The starting design is a 66-residue minibinder that lays two helices against the ATP-binding protein of a high-affinity branched-chain amino acid ABC transporter from Actinomycetes.

Target: MTVTETRPGGEGAAAAPATPVLEVRGLDAGYGSSAVLHDVSLTVPRGSVVALLGPNGAGKTTLLRVASGLLRPTRGEVILDGRDVTRARPYQRARGGLCHIPEGRGVYPSLTVRENLVLHTWKRNVDDALERAVANFPILGSKLSQPAGELSGGQQQMLAVMRAYLDEPSVVLVDEVSMGLAPVIVDQIYEFLDRIRQAGTSLLLVEQYVHRALAAADRVCVLTKGRIVFDGRPEDVAEEVFEHYLGVDPNHGG

Starting design: MSEKEKKRFEIMKKIFLRGMEFIKKIVEKPEEYSLKEYLAKMLEFLFIFEDFKEFLYDMIEEEEKE

This is the structural model for those sequences.
């Protein structure tokens, strides 16, 4: 079993675990004098999928950078598996189980497919990592010596998400996983992500495709202008939230 | 170092050296690259070097535990 029991057992078992795998508390953050996040709090329960939605410029990428240690918050805390990692370097958070797949596929186009896979094999030897990558996405097996930049966008995204398996993380932060991809490729990537989630990995997914994210998520957070304006179940997302992020405000007199 | 760490380290060194050679090529033949290509390649190798730096911190920390 790759994950501790996530379903509480009544007979002879202790109470279900309460600690989220990732928590951000009251974050303020920005770039120089430009404030981007304002008192942002968010939790990722263990074994769950949390979708982070919102318009471009709302601060979604900034939140992921703070969580992964690429940007220091001016206020607030980042808690990983119950430990305060706010001042930890990215490699220390990675060793603690955090995997961040950034926007733009998360691959190095000048490196070969093999080399990209090697960069993220903290817990596996190189040969095991290659075998696992081919098992999950067989097309990569015929392309191991090819520069990643010669792959299609969908193949590059397959390569990028392999980190979520190879690093054996407890939580994966994925920035814009489906952007610019054909629907069949998006389905394959979501099936892969669901497999690692079922094995016990928690996910924080940044997406613009609201309906797809809602179908995959256990919880939804909506970020706008650097503030969380909704945090709850997917079925509780009001229709007016969809309209504000997808279309024209119905109250506009024009 | 474990055998896993030794193999990974050798591969990381190869990647680092290739990045240095590529940057040298850009400096020697700048006319072969548009501004966009130049900036994108520079950013890519900066991120690769950042990963190498984080790898070195990890190795130093492991050596200090012994």
């Amino acid at each position: 079993m790759t994950v501790t029991e996530t379903r509480p057992g009544g007979e002879g078992a202790a109470a279900a675990p309460a600690t989220p795998v990732l928590e951000v508390r009251g974050l303020d953050a920005g770039y120089g004098s430009s404030a981007v996040l304002h008192d942002v709090s968010l939790t990722v329960p263990r074994g769950s999928v949390v979708a982070l939605l919102g318009p471009n410029g709302a601060g979604k990428t900034t939140l992921l950078r703070v969580a992964s240690g690429l940007l220091r918050p001016t206020r607030g805390e980042v808690i990983l598996d119950g430990r305060d990692v706010t001042r930890a370097r990215p490699y220390q958070r990675a060793r603690g189980g955090l995997c961040h797949i950034p926007e733009g596929r998360g691959v190095y186009p000048s490196l070969t497919v093999r080399e990209n896979l090697v960069l993220h094999t903290w817990k596996r030897n190189v040969d095991d990592a290659l075998e696992r990558a081919v098992a999950n996405f067989p097309i990569l097996g015929s392309k191991l010596s090819q520069p990643a930049g010669e792959l299609s966008g969908g193949q590059q995204q397959m390569l990028a998400v392999m980190r979520a398996y190879l690093d054996e993380p407890s939580v994966v932060l994925v920035d814009e996983v489906s952007m610019g991809l054909a629907p069949v490729i998006v389905d394959q990537i979501y099936e892969f992500l669901d497999r690692i989630r079922q094995a016990g990995t928690s996910l924080l997914l940044v997406e613009q495709y609201v309906h797809r994210a809602l179908a995959a998520a256990d919880r939804v957070c909506v970020l706008t202008k650097g503030r969380i304006v909704f945090d709850g179940r997917p079925e509780d997302v009001a229709e007016e939230v969809f309209e504000h992020y997808l279309g024209v405000d119905p109250n506009h007199g024009g | 170092m474990s055998e896993k760490e030794k193999k990974r380290f050798e591969i990381m060194k190869k990647i680092f050296l290739r990045g240095m050679e590529f940057i040298k090529k850009i400096v020697e033949k700048p006319e072969e690259y548009s501004l966009k290509e130049y900036l994108a390649k520079m950013l890519e190798f900066l991120f690769i070097f950042e990963d190498f730096k984080e790898f070195l911190y990890d190795m130093i920390e492991e050596e200090e535990k012994e």

On the binder's first helix, Ile11, Met12 and Ile15 cover a hydrophobic patch formed by target Leu111, Val118, Leu119 and Val126. The second helix runs from the target's Tyr108–Ser110 loop to its Tyr91, presenting acidic side chains near target Arg89 and Arg95. All structures and outcomes here come from computation, with nothing measured at the bench. Each candidate is built on the best design so far, the reference, and compared with it.

## Candidate 1: R8A+M12L

In the first helix, binder Arg8 rests against target Trp122, and Met12 against target Leu119. The pair of replacements is computed to be unfavorable, and no reliable binding arrangement emerges. Lost packing at either position could be responsible.

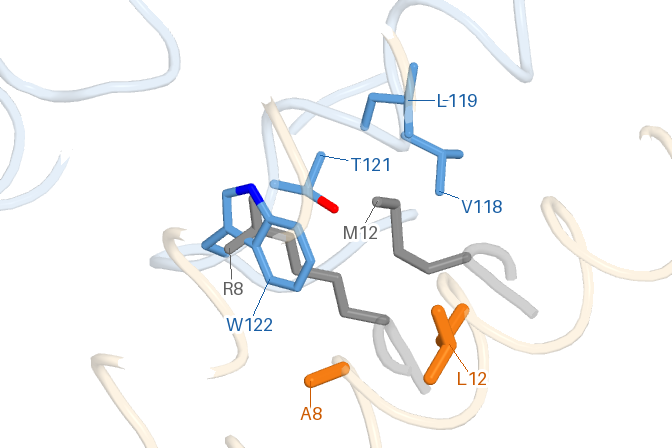
R8A+M12L near target Leu119 and Trp122, with old side chains in gray, new ones in orange and target residues in blue. Here and below, any dashes link polar atoms that lie close in one sampled model; the text follows the consensus of the predictions, so the two can differ.

## Candidate 2: E62Q

Binder Glu62, late in the second helix, forms a salt bridge with target Arg95. The neutral amide is predicted to stabilize the complex greatly, and this becomes the reference. Gln62 lies against target Arg124, which also gains a salt bridge from binder Glu5, while binder Glu54 reaches target Trp122. Removing one charge from a crowded acidic stretch may let the helices settle better.

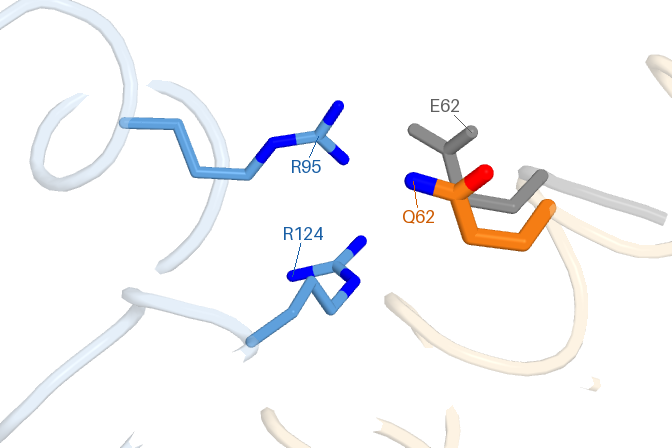
E62Q with target Arg95 and Arg124.

## Candidate 3: L17D

Binder Leu17, in the first helix, has no persistent contact with the target. The candidate is level with the reference by the score and is not kept. Asp17 also stays clear of the target. The bridge from binder Glu5 to target Arg124 disappears without evident cost, suggesting it is not the main source of the preceding gain.

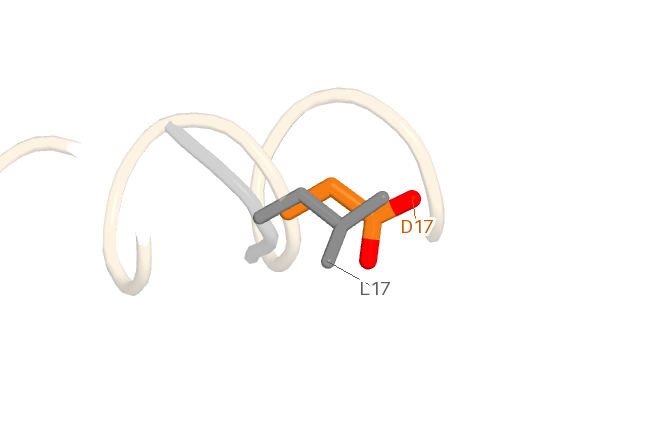
L17D, with no target residue near enough to draw.

## Candidate 4: I48A

Ile48, on the binder's second helix, packs against target Tyr108 and Leu111. With alanine there, the design is expected to be a much weaker binder. Ala48 reaches only Tyr108, and the binder shifts its position. The larger branched side chain probably fills the space that sets how the helix sits on this loop.

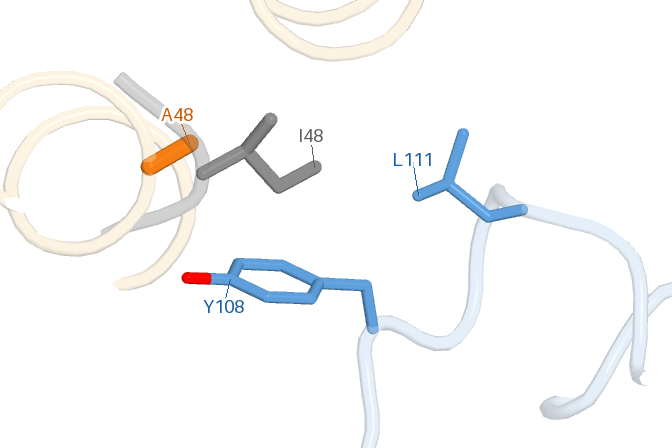
I48A beside target Tyr108 and Leu111.

## Candidate 5: E54Q

In the second helix, binder Glu54 pairs with target Arg89, hydrogen-bonds to the Tyr91 backbone, and touches Pro90, Tyr91 and Trp122. Glutamine comes out far behind in the prediction, and the binder can no longer be placed with confidence. Since the two side chains are nearly the same size, the carboxylate itself seems to matter.

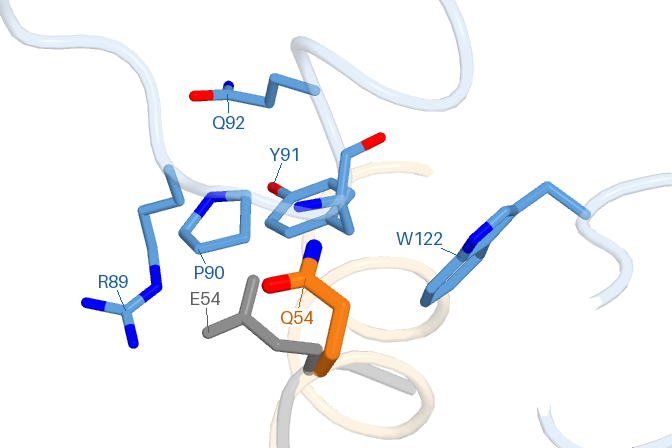
E54Q laid onto the reference pose, near target Arg89, Pro90, Tyr91 and Trp122.

## Candidate 6: F47G+Y57L

Along the second helix, binder Phe47 touches target Arg105 and Tyr108, and Tyr57 lies against target Arg89 and Tyr91. The combination is superior by the score, and both replacements join E62Q in the reference. Gly47 retains the position's backbone hydrogen bond to Tyr108, and Leu57 keeps both neighbors. Binder Glu50 gains a salt bridge to target Arg89, and Glu61 a hydrogen bond to target Gln92. Less bulk may allow these polar contacts, though neither replacement can be credited alone.

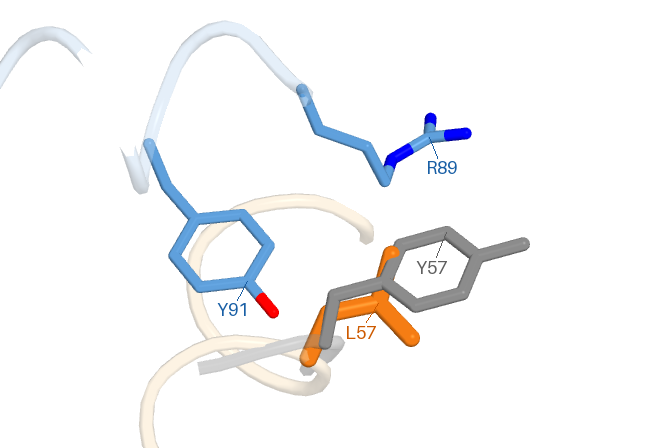
Y57L against target Arg89 and Tyr91.

## Candidate 7: M12E+E44D

Binder Met12 touches target Leu119, while Glu44, on the second helix, lies along target Tyr108–Ser110 and hydrogen-bonds to the serine's backbone and side chain. These replacements are predicted to destabilize the complex severely, leaving no dependable pose. Aspartate may be too short for those bonds, a charge may be unwelcome beside Leu119, or both.

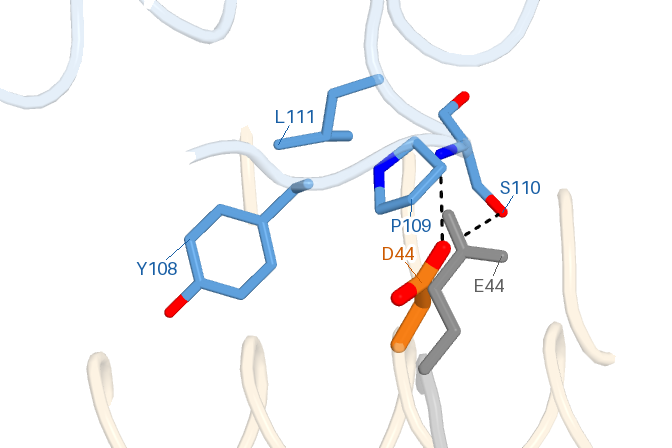
E44D at the target loop from Tyr108 to Leu111.

## Candidate 8: E44R+E54K

This reverses the charges of binder Glu44, which holds target Ser110, and Glu54, which holds target Arg89 and Tyr91. The result is far inferior by the score, with no well-defined complex. Neither new side chain can take over a carboxylate's role as hydrogen-bond acceptor, and lysine would probably repel Arg89.

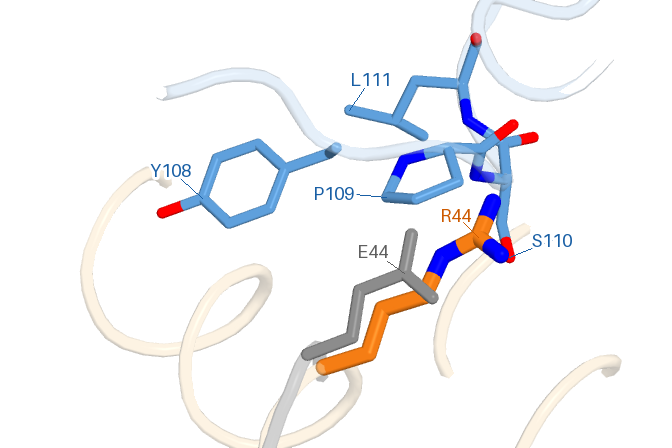
E44R superimposed on the reference pose, with target Tyr108 through Leu111.

## Candidate 9: R8K+D58W

Binder Arg8 touches target Trp122 and Val126 and bonds to the Thr121 backbone, close to the like charge of Arg95. On the second helix, binder Asp58 forms a salt bridge with that arginine and contacts target Tyr91 and Trp122. The prediction is essentially unchanged, so the reference stays. Lys8 keeps the backbone bond, and Trp58 packs against all three of the aspartate's neighbors. Broader packing may offset the lost salt bridge.

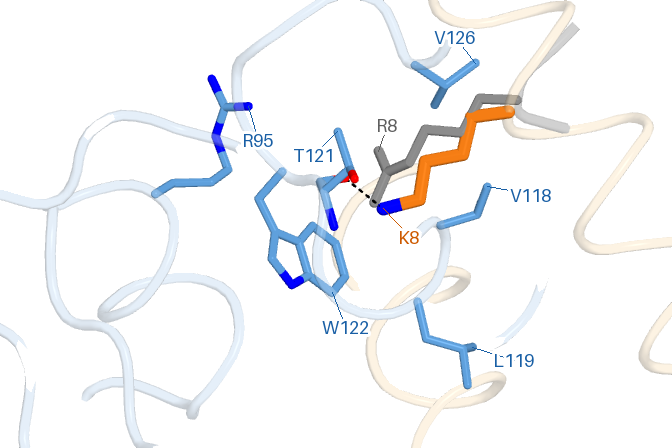
R8K among target Arg95, Val118, Thr121, Trp122 and Val126.

## Candidate 10: G47N+Q62E

Binder Gly47 bonds through its backbone to target Tyr108, and Gln62 now rests on target Arg95. The change is computed to be strongly unfavorable. Asn47 touches Tyr108 without the hydrogen bond, Glu62 finds no lasting partner, and binder Glu54 loses its bond to the target Tyr91 backbone. This fits the earlier preference for a neutral residue at 62, although Asn47 may contribute.

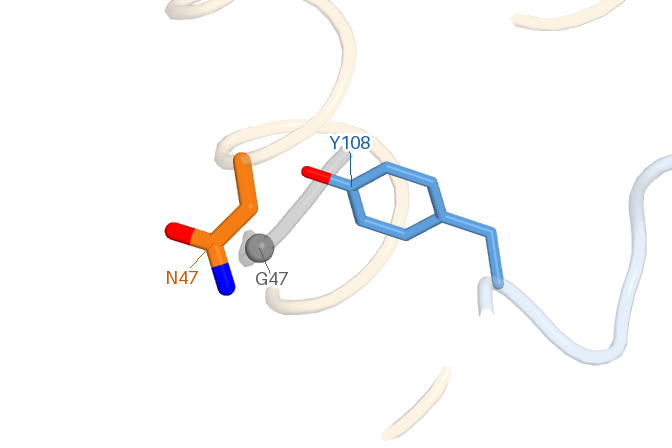
G47N next to target Tyr108.

## Candidate 11: L57Y+D58N

Binder Leu57 contacts target Arg89 and Tyr91, and Asp58 sits among target Tyr91, Arg95 and Trp122. This candidate comes out far behind in the prediction and lacks a convincing docked arrangement. Earlier designs dock with Tyr57, so suspicion falls on Asn58, which gives up the charge without offering tryptophan's packing surface. It is not tested alone, however.

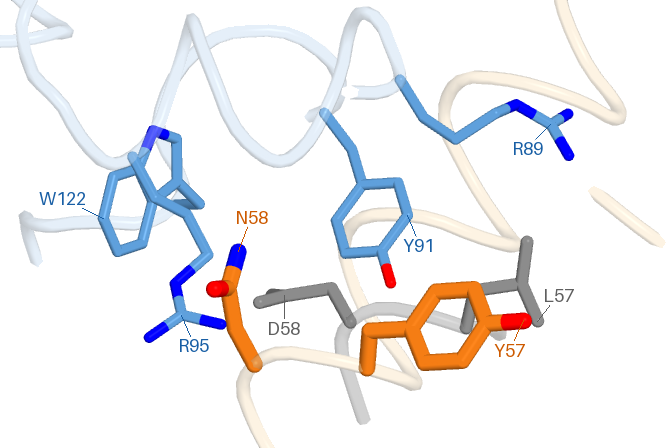
L57Y+D58N with target Arg89, Tyr91, Arg95 and Trp122.

## Candidate 12: F55Y

Phe55, in the binder's second helix, only grazes target Trp122. Adding a hydroxyl is computed to be about neutral and is not carried forward. Tyr55 makes the same glancing contact, probably too peripheral to matter much.

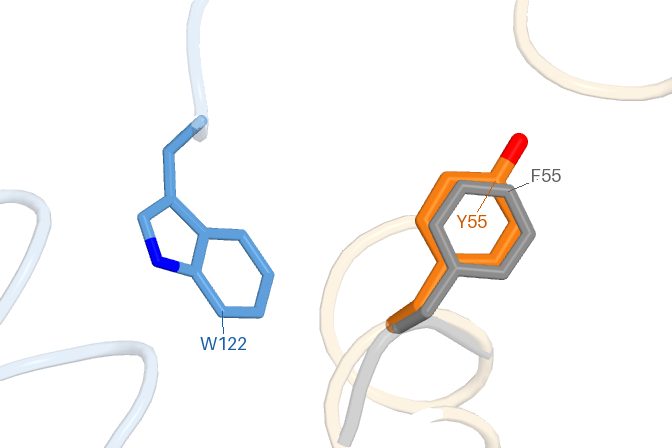
F55Y near target Trp122.

## Candidate 13: E44F+Q62G

Binder Glu44 hydrogen-bonds to target Ser110, and Gln62 leans on target Arg95. The variant is expected to be a far weaker binder, and its placement is uncertain. A phenyl ring cannot make the serine bonds, while glycine removes a contact and may loosen the end of the helix.

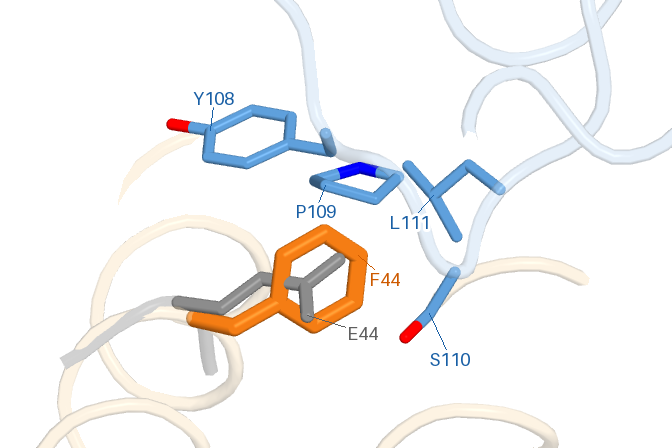
E44F overlaid on the reference pose, beside target Tyr108 through Leu111.

## Candidate 14: F45T+E54V

On the second helix, binder Phe45 touches target Ser110, and Glu54 engages target Arg89 through Tyr91. The pair is predicted to destabilize the complex markedly. Thr45 makes no stable contact, and Val54 packs against target Tyr91 and Trp122 without any polar bond. Binder Glu50 and Leu57 also let go of Arg89. Nonpolar packing apparently cannot substitute for the carboxylate, though losing Phe45 may add to the cost.

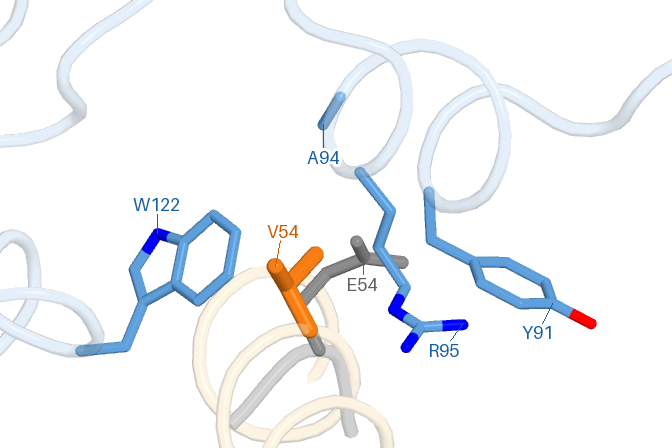
E54V with the old binder laid onto the new pose, near target Tyr91, Ala94, Arg95 and Trp122.

## Candidate 15: M12H+R18K

In the first helix, binder Met12 contacts target Leu119, and Arg18 forms a salt bridge with target Glu115. The candidate comes out ahead in the prediction and becomes the reference. His12 touches target Val118 as well as Leu119, and Lys18 keeps the bridge while adding target Leu111. Fuller coverage of the hydrophobic patch is a plausible reason, with the two contributions unresolved.

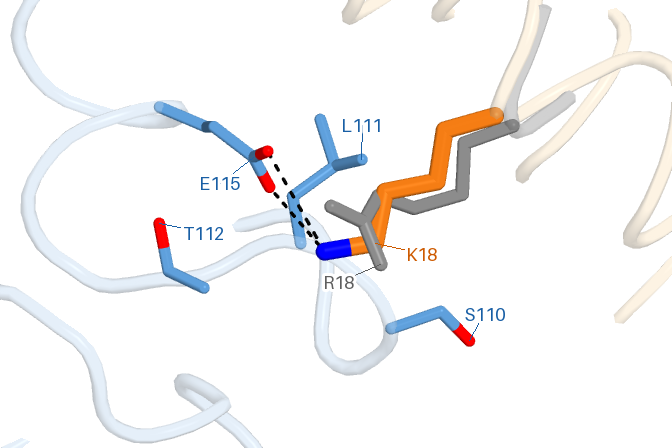
R18K with target Ser110, Leu111, Thr112 and Glu115.

## The final design and what the target favors

The best design is candidate 15, carrying M12H+R18K+F47G+Y57L+E62Q. It is far superior to the start by the score, and its interface is confidently predicted.

Final design: MSEKEKKRFEIHKKIFLKGMEFIKKIVEKPEEYSLKEYLAKMLEFLGIFEDFKEFLLDMIEQEEKE

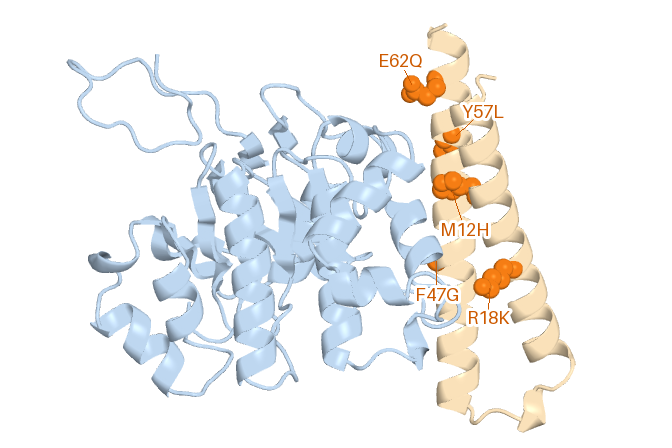
The final complex, with the target pale blue, the binder pale orange and side chains that differ from the start as orange spheres.

The predictions favor a second helix anchored by glutamate at binder position 54, facing target Arg89 and the Tyr91 backbone, and by a bulky aliphatic residue such as isoleucine at 48, against target Tyr108 and Leu111. Single replacements support both. Glutamate at 44, bonding to target Ser110, looks similarly important, although it is only ever changed alongside another position. Shortening or neutralizing these anchors, or reversing their charge, is best avoided.

More negative charge is not always favored: binder position 62 does much better as glutamine, despite the nearby target arginines. From paired replacements, glycine at 47 with leucine at 57 is preferred to the original aromatics, and position 58 appears to accept aspartate or tryptophan more readily than asparagine.

On the first helix, the predictions favor covering target Leu111, Val118 and Leu119, here with binder Ile11, His12 and Ile15, and keeping a positive residue at 18 for target Glu115. A long basic side chain at binder position 8 and no acid at 12 are the safer choices, while positions 17 and 55 seem indifferent to the replacements tried.